The starting design is an antibody Fv modelled against a MADF domain-containing protein from Aphidinae, possibly a single domain of it.

Target sequence: MASKLVFSPSEDEILIQEVQANSILYDLADANYKNIIMKDSIWTEISLKIGKSVDDTKKRWKNIRDSYSKNKRKPGTGSAATKKKWNFAPHLGFLDRVEYE

Starting design: VH: EVQLVESGGGLVQPGGSLRLSCAASGFTISDNYMHWVRQATGKGLEWVSGISIIGNTYYPDSVKGRFTISRENAKNSLYLQMNSLRAGDTAVYYCARFRVSSSYIPIGTDVWGQGTTVTVSS VL: DIQMTQSPSTLSASVGDRVTITCRASQSVSDFLAWYQQKPGKAPKLLIYKASSLQSGVPSRFSGSGSGTEFTLTISSLQPDDFATYYCKQNGLYQTFGQGTKVEIK

This is the structural model for those sequences.
Amino acid sequence: MASKLVFSPSEDEILIQEVQANSILYDLADANYKNIIMKDSIWTEISLKIGKSVDDTKKRWKNIRDSYSKNKRKPGTGSAATKKKWNFAPHLGFLDRVEYE
Amino acid sequence: EVQLVESGGGLVQPGGSLRLSCAASGFTISDNYMHWVRQATGKGLEWVSGISIIGNTYYPDSVKGRFTISRENAKNSLYLQMNSLRAGDTAVYYCARFRVSSSYIPIGTDVWGQGTTVTVSS
Amino acid sequence: DIQMTQSPSTLSASVGDRVTITCRASQSVSDFLAWYQQKPGKAPKLLIYKASSLQSGVPSRFSGSGSGTEFTLTISSLQPDDFATYYCKQNGLYQTFGQGTKVEIK
């Protein structure tokens, strides 16, 4: 059984900011998108900044991104309560302008 | 044999500048995280700069804005430009390699130079 | 800034003694913690990484333990070569050392 990821709100904020600053991690149009060595170096720096393993950091990003994709469409008032629960949507708009996996 | 050799230390007046050099042999500096660590006489160790494999640079608040780490891959060399020097910068300065394993485990500074001495004196 | 506090600052011991040095972080550093040995006039030498992993070539009498905010370095049976100053360092992106622990001959 894989362990649960435990990221604090501040750790999540750092993760989102670092991914946003590094288009190589999410933007298929980035000239270095297929450069595995460079991507892994960036993930390593993010992991060192957060104090989590690279594997856990990548997993957490995937969870955030998948949750964003799920919650892109905005239903009515009930969605405001759900949106507050994971509250990442205002910070993830950079994903809307790119093609990503 | 893996080796780091520092040079460029000396005596400098407060407000002055100095550039330290570090020549690496036995490994490629651009494939590694590289650090500068200093130690004042009779005192502990203080990390003062790092450069990542992709060239991002990092500094503690004590030197940020005054110190600049850089590397010249063609010469397999690391540098520390130190500006606006003050008495508190007096120390032995070590060049060091910070290792991260192939499994991305931070190991630590595993290769150190012999150090070069910087004295800031009015 | 993550502050690293070592104790004791100085420790007197005899050959054969079990020596324990502690290091406390001001916030969690997970297991991103290393221990170094330094002798006078020499650069530090890495002993332990990832809190408890022994660096290649380091004698098995050295061991490390802990995670989060509290860490220990243990020398199970002190040898003459082990009289030195020991530092912990958190290995995050912005690194900090403990203030050091000097192990002296009794």

Numbering runs sequentially along each chain, and binder residues are labelled heavy or light. Heavy Ser52, Asn56 and Tyr58 in CDR-H2 hydrogen-bond to Glu45 on a target helix. A turn further along, target Leu48 meets heavy Pro106, light Phe32 and light Leu93. Every structure here, and every gain, loss or lack of change, is computed rather than measured.

## Round 1

Heavy p.Tyr33Glu/p.Pro106Leu comes with light p.Phe32Ile. The tyrosine grazes target Ser41, Thr44 and Glu45, the proline rests on Leu48, and the phenylalanine covers Leu48, Gly51 and Lys52. The combination is predicted to destabilize the complex greatly. No reliable pose emerges; repulsion from Glu45 or poorer packing around Leu48 could be responsible.

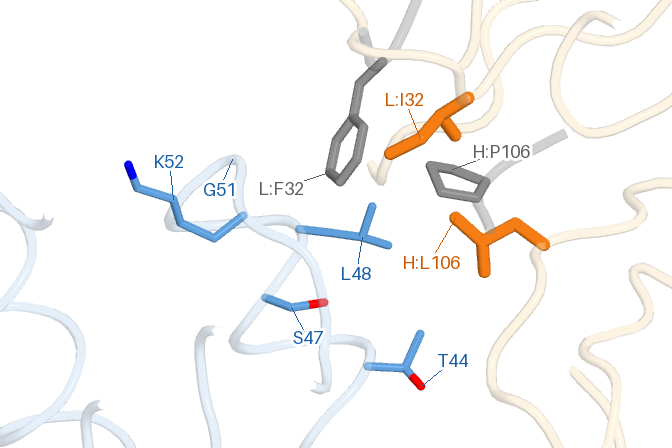
Light p.Phe32Ile and heavy p.Pro106Leu, old side chains gray and new orange, with target Thr44, Leu48, Gly51 and Lys52 in blue. Here and below, any dashes link polar atoms that lie close in one sampled model; the text follows the consensus of the predictions, so the two can differ.

## Round 2

Heavy p.Tyr33Asn alone replaces the CDR-H1 ring that skims target Ser41, Thr44 and Glu45. Strong destabilization is predicted. The binder cannot be placed with confidence, suggesting that the ring matters more in this sequence than its faint contacts imply.

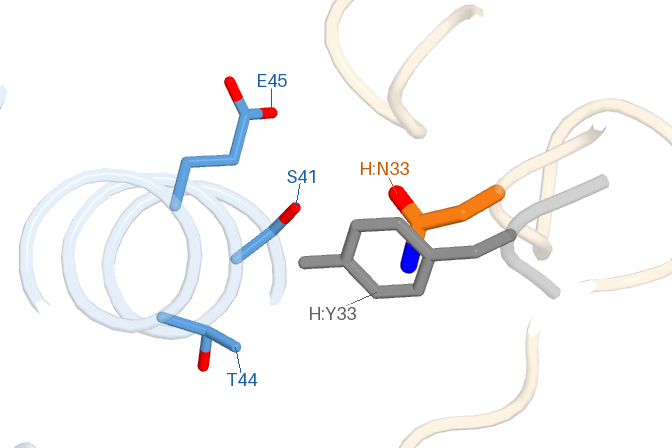
Heavy p.Tyr33Asn beside target Ser41, Thr44 and Glu45.

## Round 3

Heavy p.Ile54Phe alters a CDR-H2 residue lying against target Met38, Ile42 and Glu45. The swap is predicted to destabilize the complex severely. The pose is uncertain, but a rigid aromatic ring may be too bulky here.

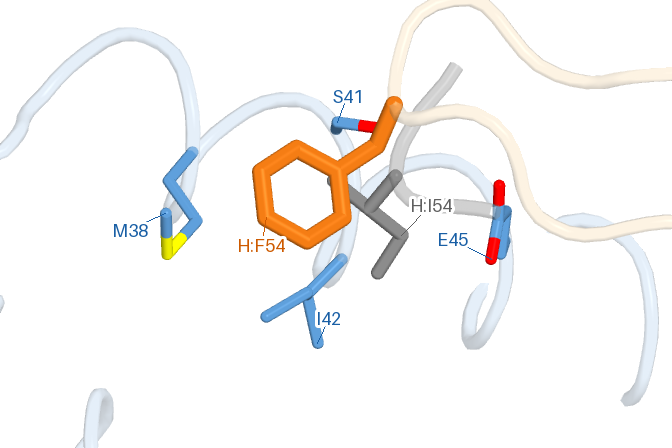
Heavy p.Ile54Phe with target Met38, Ser41, Ile42 and Glu45.

## Round 4

In CDR-H3, heavy p.Tyr104Ser removes a ring that hydrogen-bonds to target Asp40 and contacts Val54. Predicted stability is about the same, so the parent sequence, the best so far, stays. Serine still touches Val54 and bonds to Thr44, perhaps trading one polar contact for another.

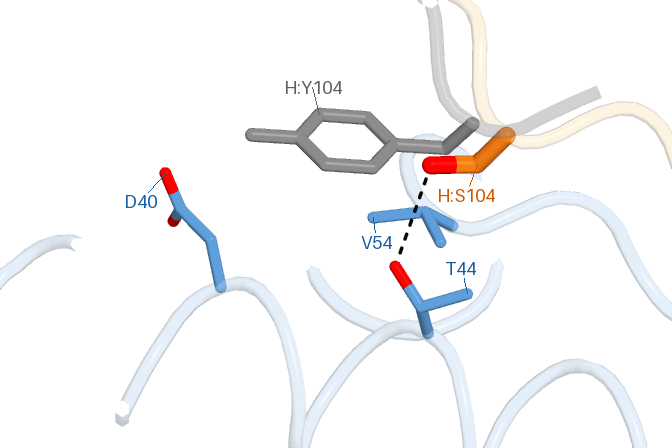
Heavy p.Tyr104Ser near target Asp40, Thr44 and Val54.

## Round 5

Heavy p.Ser52Lys/p.Tyr104Lys joins light p.Asn91Trp. The serine bonds to target Glu45, the tyrosine bonds to Asp40, and the asparagine brushes Leu48. Together they are predicted to destabilize the complex sharply, leaving no dependable pose. Lysine or tryptophan may crowd a site that held a small residue.

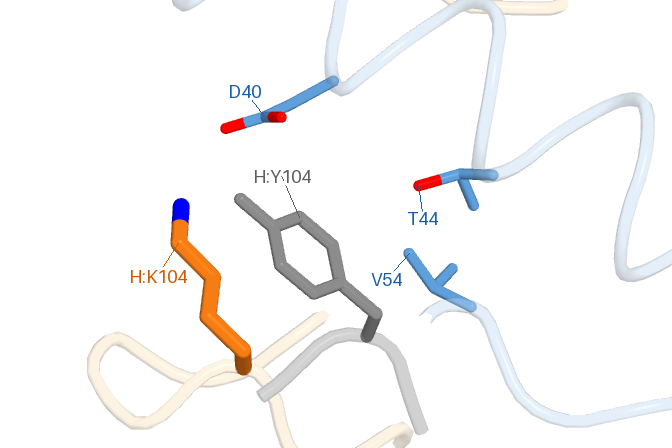
Heavy p.Tyr104Lys, overlaid on the parent pose, with target Asp40, Thr44 and Val54.

## Round 6

Heavy p.Tyr33Trp/p.Asn56Ser/p.Pro106Ile changes the tyrosine skimming the helix, a hydrogen-bond partner of target Glu45, and the proline on Leu48. The prediction is a less stable complex. Tryptophan lies against Glu45 and Leu48, serine and isoleucine preserve their predecessors' contacts, and heavy Tyr104 gains a bond to target Lys58. These contacts do not explain the loss.

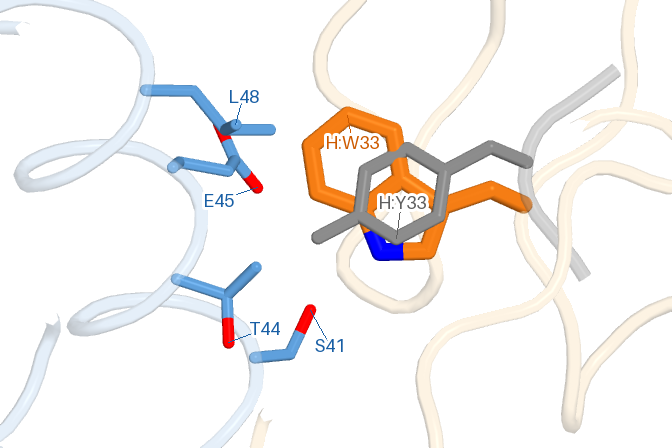
Heavy p.Tyr33Trp with target Ser41, Thr44, Glu45 and Leu48.

## Round 7

Heavy p.Ile53Val/p.Tyr104Gly accompanies light p.Ser30Asn. The isoleucine just reaches target Ser41, the tyrosine engages Asp40 and Val54, and the CDR-L1 serine grazes Gly51. This set is predicted to stabilize the complex and becomes the parent sequence.

Light Asn30 now sits against target Gly51 and hydrogen-bonds to its backbone. Heavy Val53 remains peripheral, while heavy Gly104 gives up Asp40. The longer amide's reach or a more flexible CDR-H3 may help, though neither is tested alone.

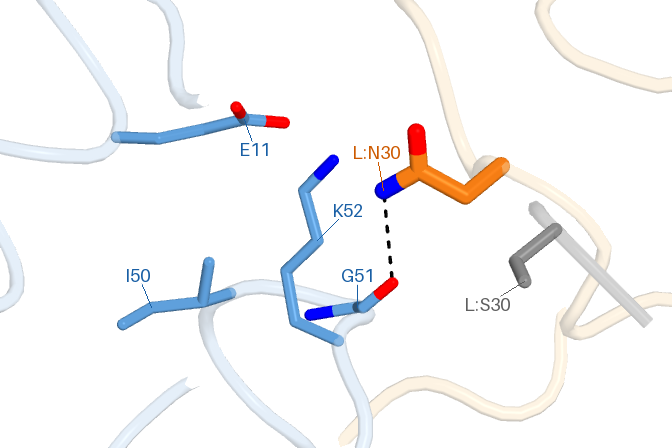
Light p.Ser30Asn among target Glu11, Ile50, Gly51 and Lys52.

## Round 8

Heavy p.Tyr33Trp/p.Val53Ile is paired with light p.Asn30Ser. In the new parent sequence, the tyrosine lies on target Thr44, Glu45 and Leu48, the valine brushes Ser41, and the asparagine bonds to Gly51. Computed stability hardly moves, and the swaps are dropped. Tryptophan covers Glu45 and Leu48, isoleucine stays marginal, and the Gly51 bond disappears. That bond may be dispensable, or its loss may be offset.

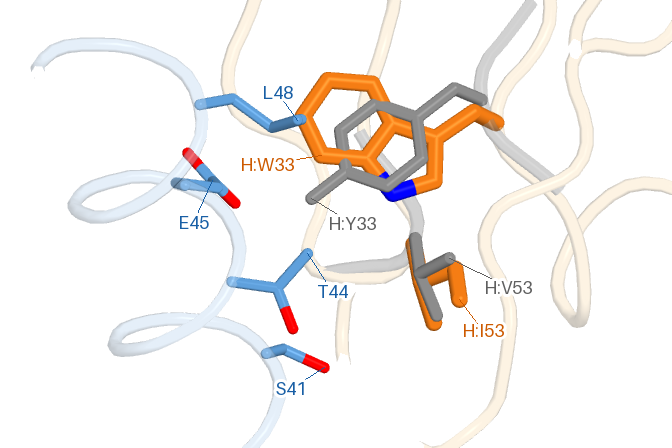
Heavy p.Tyr33Trp/p.Val53Ile facing target Ser41, Thr44, Glu45 and Leu48.

## Round 9

Heavy p.Tyr33Asn returns, taking the ring off target Thr44, Glu45 and Leu48. The predicted effect is neutral, and the parent sequence stands. Asparagine finds no lasting contact, heavy Asn56 settles against Glu45, and light Asn30 loses its packing with Gly51. The contrast with round 2 suggests that the swaps from round 7 reduce reliance on this ring.

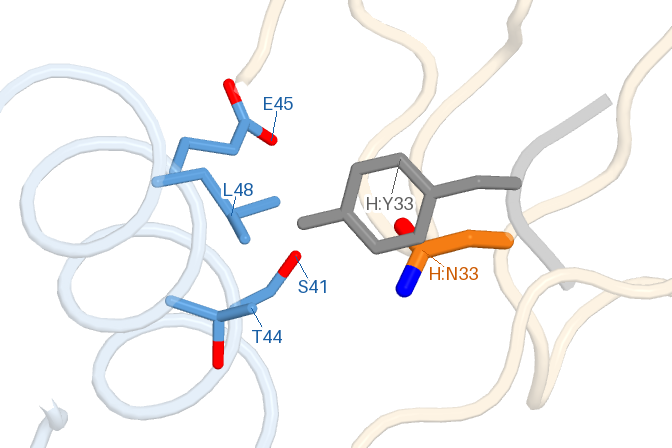
Heavy p.Tyr33Asn opposite target Ser41, Thr44, Glu45 and Leu48.

## Round 10

Heavy p.Tyr58Arg/p.Phe98Ile comes with light p.Asn30Ser. The tyrosine bonds to target Glu45, the phenylalanine presses on Leu48, and the asparagine bonds to Gly51. A large destabilization is predicted, without a trustworthy pose. Since the light swap is tolerated in round 8, the heavy swaps are the likelier cause, each removing an aromatic ring from the helix face.

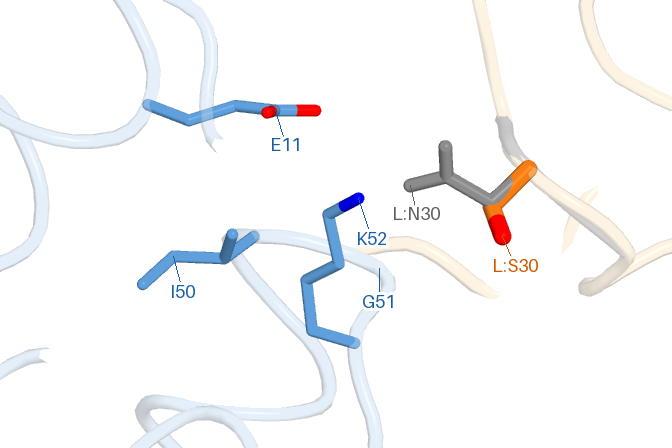
Light p.Asn30Ser, overlaid on the parent pose, with target Glu11, Ile50, Gly51 and Lys52.

## Round 11

Heavy p.Val100Thr adds a hydroxyl where CDR-H3 lightly meets target Thr44 and Leu48. The complex is predicted to be about as stable, and valine stays. Threonine only skims Thr44. Heavy Tyr33 gains a bond to the target Ser41 backbone and heavy Asn56 closes on Glu45, while light Asn30 loosens from Gly51, shifts that may cancel.

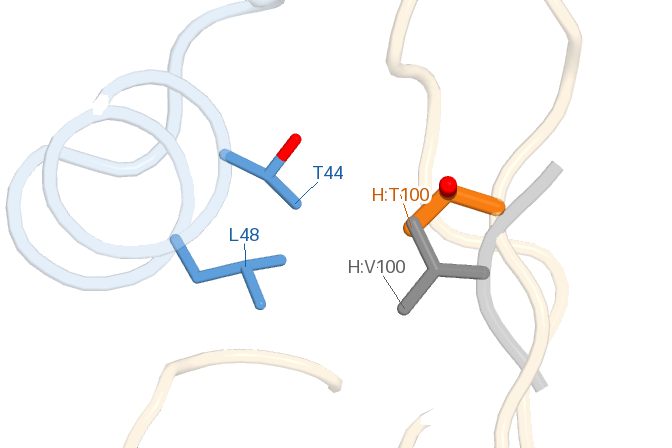
Heavy p.Val100Thr beside target Thr44 and Leu48.

## Round 12

Heavy p.Tyr33Asn/p.Ile54His joins light p.Asn91Ile. The tyrosine contacts target Thr44, Glu45 and Leu48, the isoleucine contacts Met38, Ser41 and Ile42, and the asparagine grazes Leu48. These swaps are predicted to destabilize the complex greatly, and no pose is convincing. Heavy Asn33 alone is tolerated in this parent sequence, so suspicion falls on polar histidine in a largely nonpolar patch, or on the light swap.

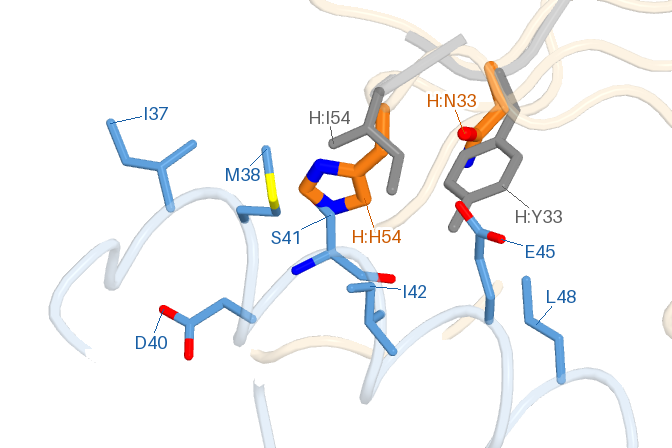
Heavy p.Tyr33Asn/p.Ile54His, overlaid on the parent pose, near target Met38, Ile42, Glu45 and Leu48.

## Round 13

Heavy p.Ile105Asp puts a charge where isoleucine just reaches target Ser53. Predicted stability holds level, and the swap is not kept. Aspartate leans on Ser53 and bonds to the Val54 backbone, while the heavy Gly104 backbone bonds to Thr44. Lost light-chain packing at target Leu48 and Gly51 may offset these gains.

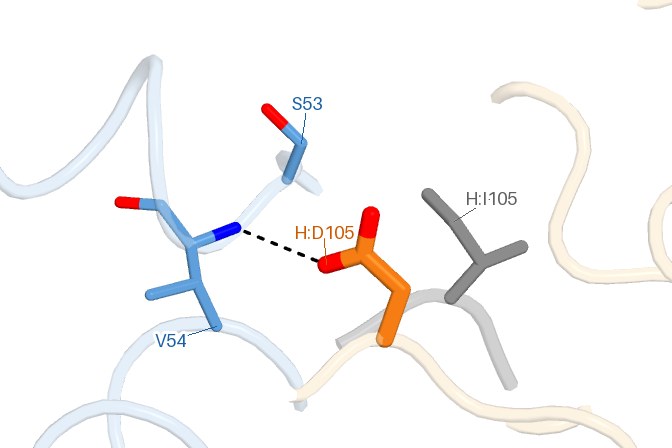
Heavy p.Ile105Asp with target Ser53 and Val54.

## Round 14

Heavy p.Tyr33Gln exchanges the ring on target Thr44, Glu45 and Leu48 for a flexible amide. It is predicted neither to stabilize nor to destabilize the complex appreciably, so tyrosine remains. Glutamine only brushes Leu48, and heavy Asn56 again settles against Glu45, possibly compensating.

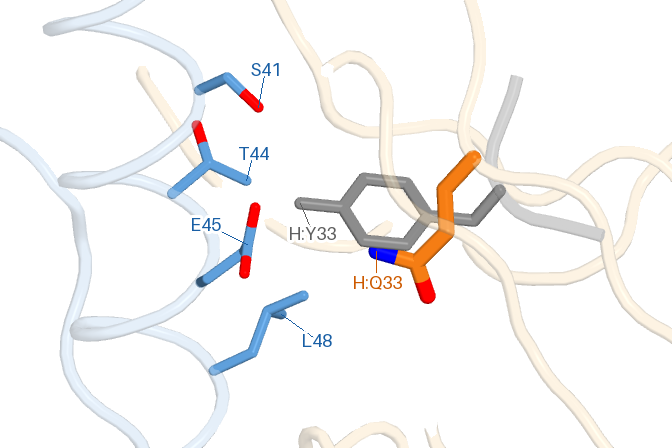
Heavy p.Tyr33Gln near target Ser41, Thr44, Glu45 and Leu48.

## Round 15

Heavy p.Asn56Lys replaces a neutral hydrogen-bond partner of target Glu45. The swap is predicted to stabilize the complex and enters the parent sequence. Lysine forms a salt bridge with Glu45, and the charge pairing probably outweighs the packing that heavy Tyr33 loses there.

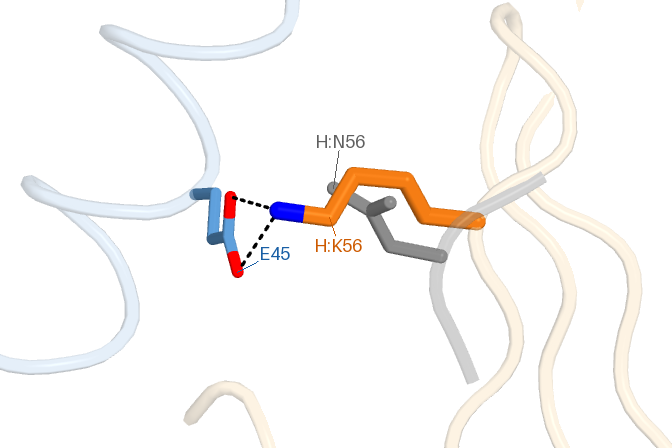
Heavy p.Asn56Lys beside target Glu45.

## Round 16

Heavy p.Tyr33Met/p.Val100Ile/p.Ile105Val changes a tyrosine now resting on target Thr44, a valine grazing it, and an isoleucine lying against Ser53. Stabilization is predicted, and all three are kept.

Methionine reaches target Leu48, isoleucine fits against Thr44, and valine eases away from Ser53. Heavy Ser103 and Gly104 gain backbone-to-backbone hydrogen bonds with target Asp55 and Val54, respectively. Closer nonpolar packing and a reseated loop may both contribute, but no single swap can be credited.

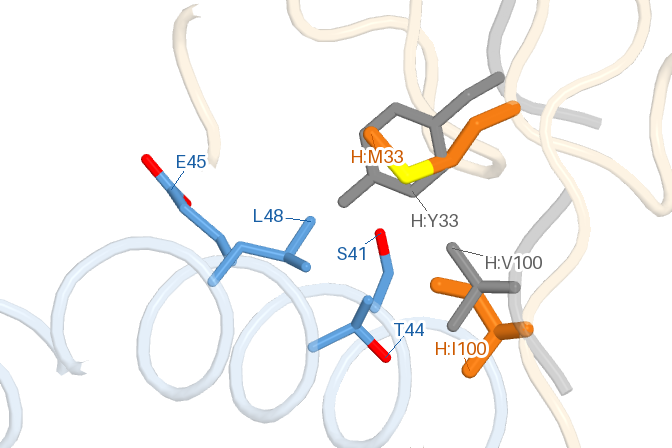
Heavy p.Tyr33Met/p.Val100Ile with target Ser41, Thr44, Glu45 and Leu48.

## The resulting design

Best design overall: VH: EVQLVESGGGLVQPGGSLRLSCAASGFTISDNMMHWVRQATGKGLEWVSGISVIGKTYYPDSVKGRFTISRENAKNSLYLQMNSLRAGDTAVYYCARFRISSSGVPIGTDVWGQGTTVTVSS VL: DIQMTQSPSTLSASVGDRVTITCRASQSVNDFLAWYQQKPGKAPKLLIYKASSLQSGVPSRFSGSGSGTEFTLTISSLQPDDFATYYCKQNGLYQTFGQGTKVEIK

It carries heavy p.Tyr33Met/p.Ile53Val/p.Asn56Lys/p.Val100Ile/p.Tyr104Gly/p.Ile105Val and light p.Ser30Asn. Its interface is modelled confidently, and the complex is predicted to be far more stable than at the start.

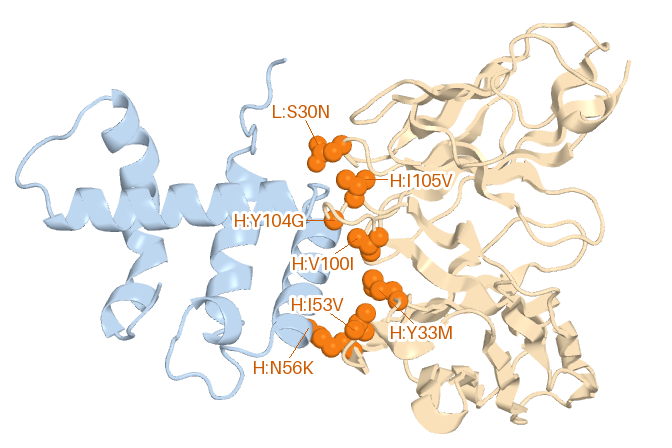
The whole final complex, target pale blue and binder pale orange, with side chains changed from the start as orange spheres.

## What the predictions favor

The predictions favor a positive partner for target Glu45 and nonpolar cover for Leu48. Heavy Lys56, the only swap predicted to help on its own, supplies the charge, with heavy Tyr58 alongside. Heavy Met33, Phe98 and Pro106 and light Phe32 and Leu93 surround Leu48.

Branched aliphatic side chains appear to suit heavy 54, near target Met38, and heavy 100, on Thr44. At the edges, heavy Ser103 and Gly104 pair with the target backbone, while the light Asn30 amide bonds to target Glu11 and the backbone of Ile50 and Gly51. Extra polar contacts alone, as with heavy Asp105, need not improve predicted stability.

The predictions argue against phenylalanine at heavy 54 and, less specifically, against combinations that strip rings from heavy 58, heavy 98 or light 32, replace heavy Pro106, or put bulkier residues at heavy 52 or light 91. Heavy 33 depends on its surroundings: asparagine is very costly in the starting design but tolerated later, so a swap there needs judging in the sequence that will carry it.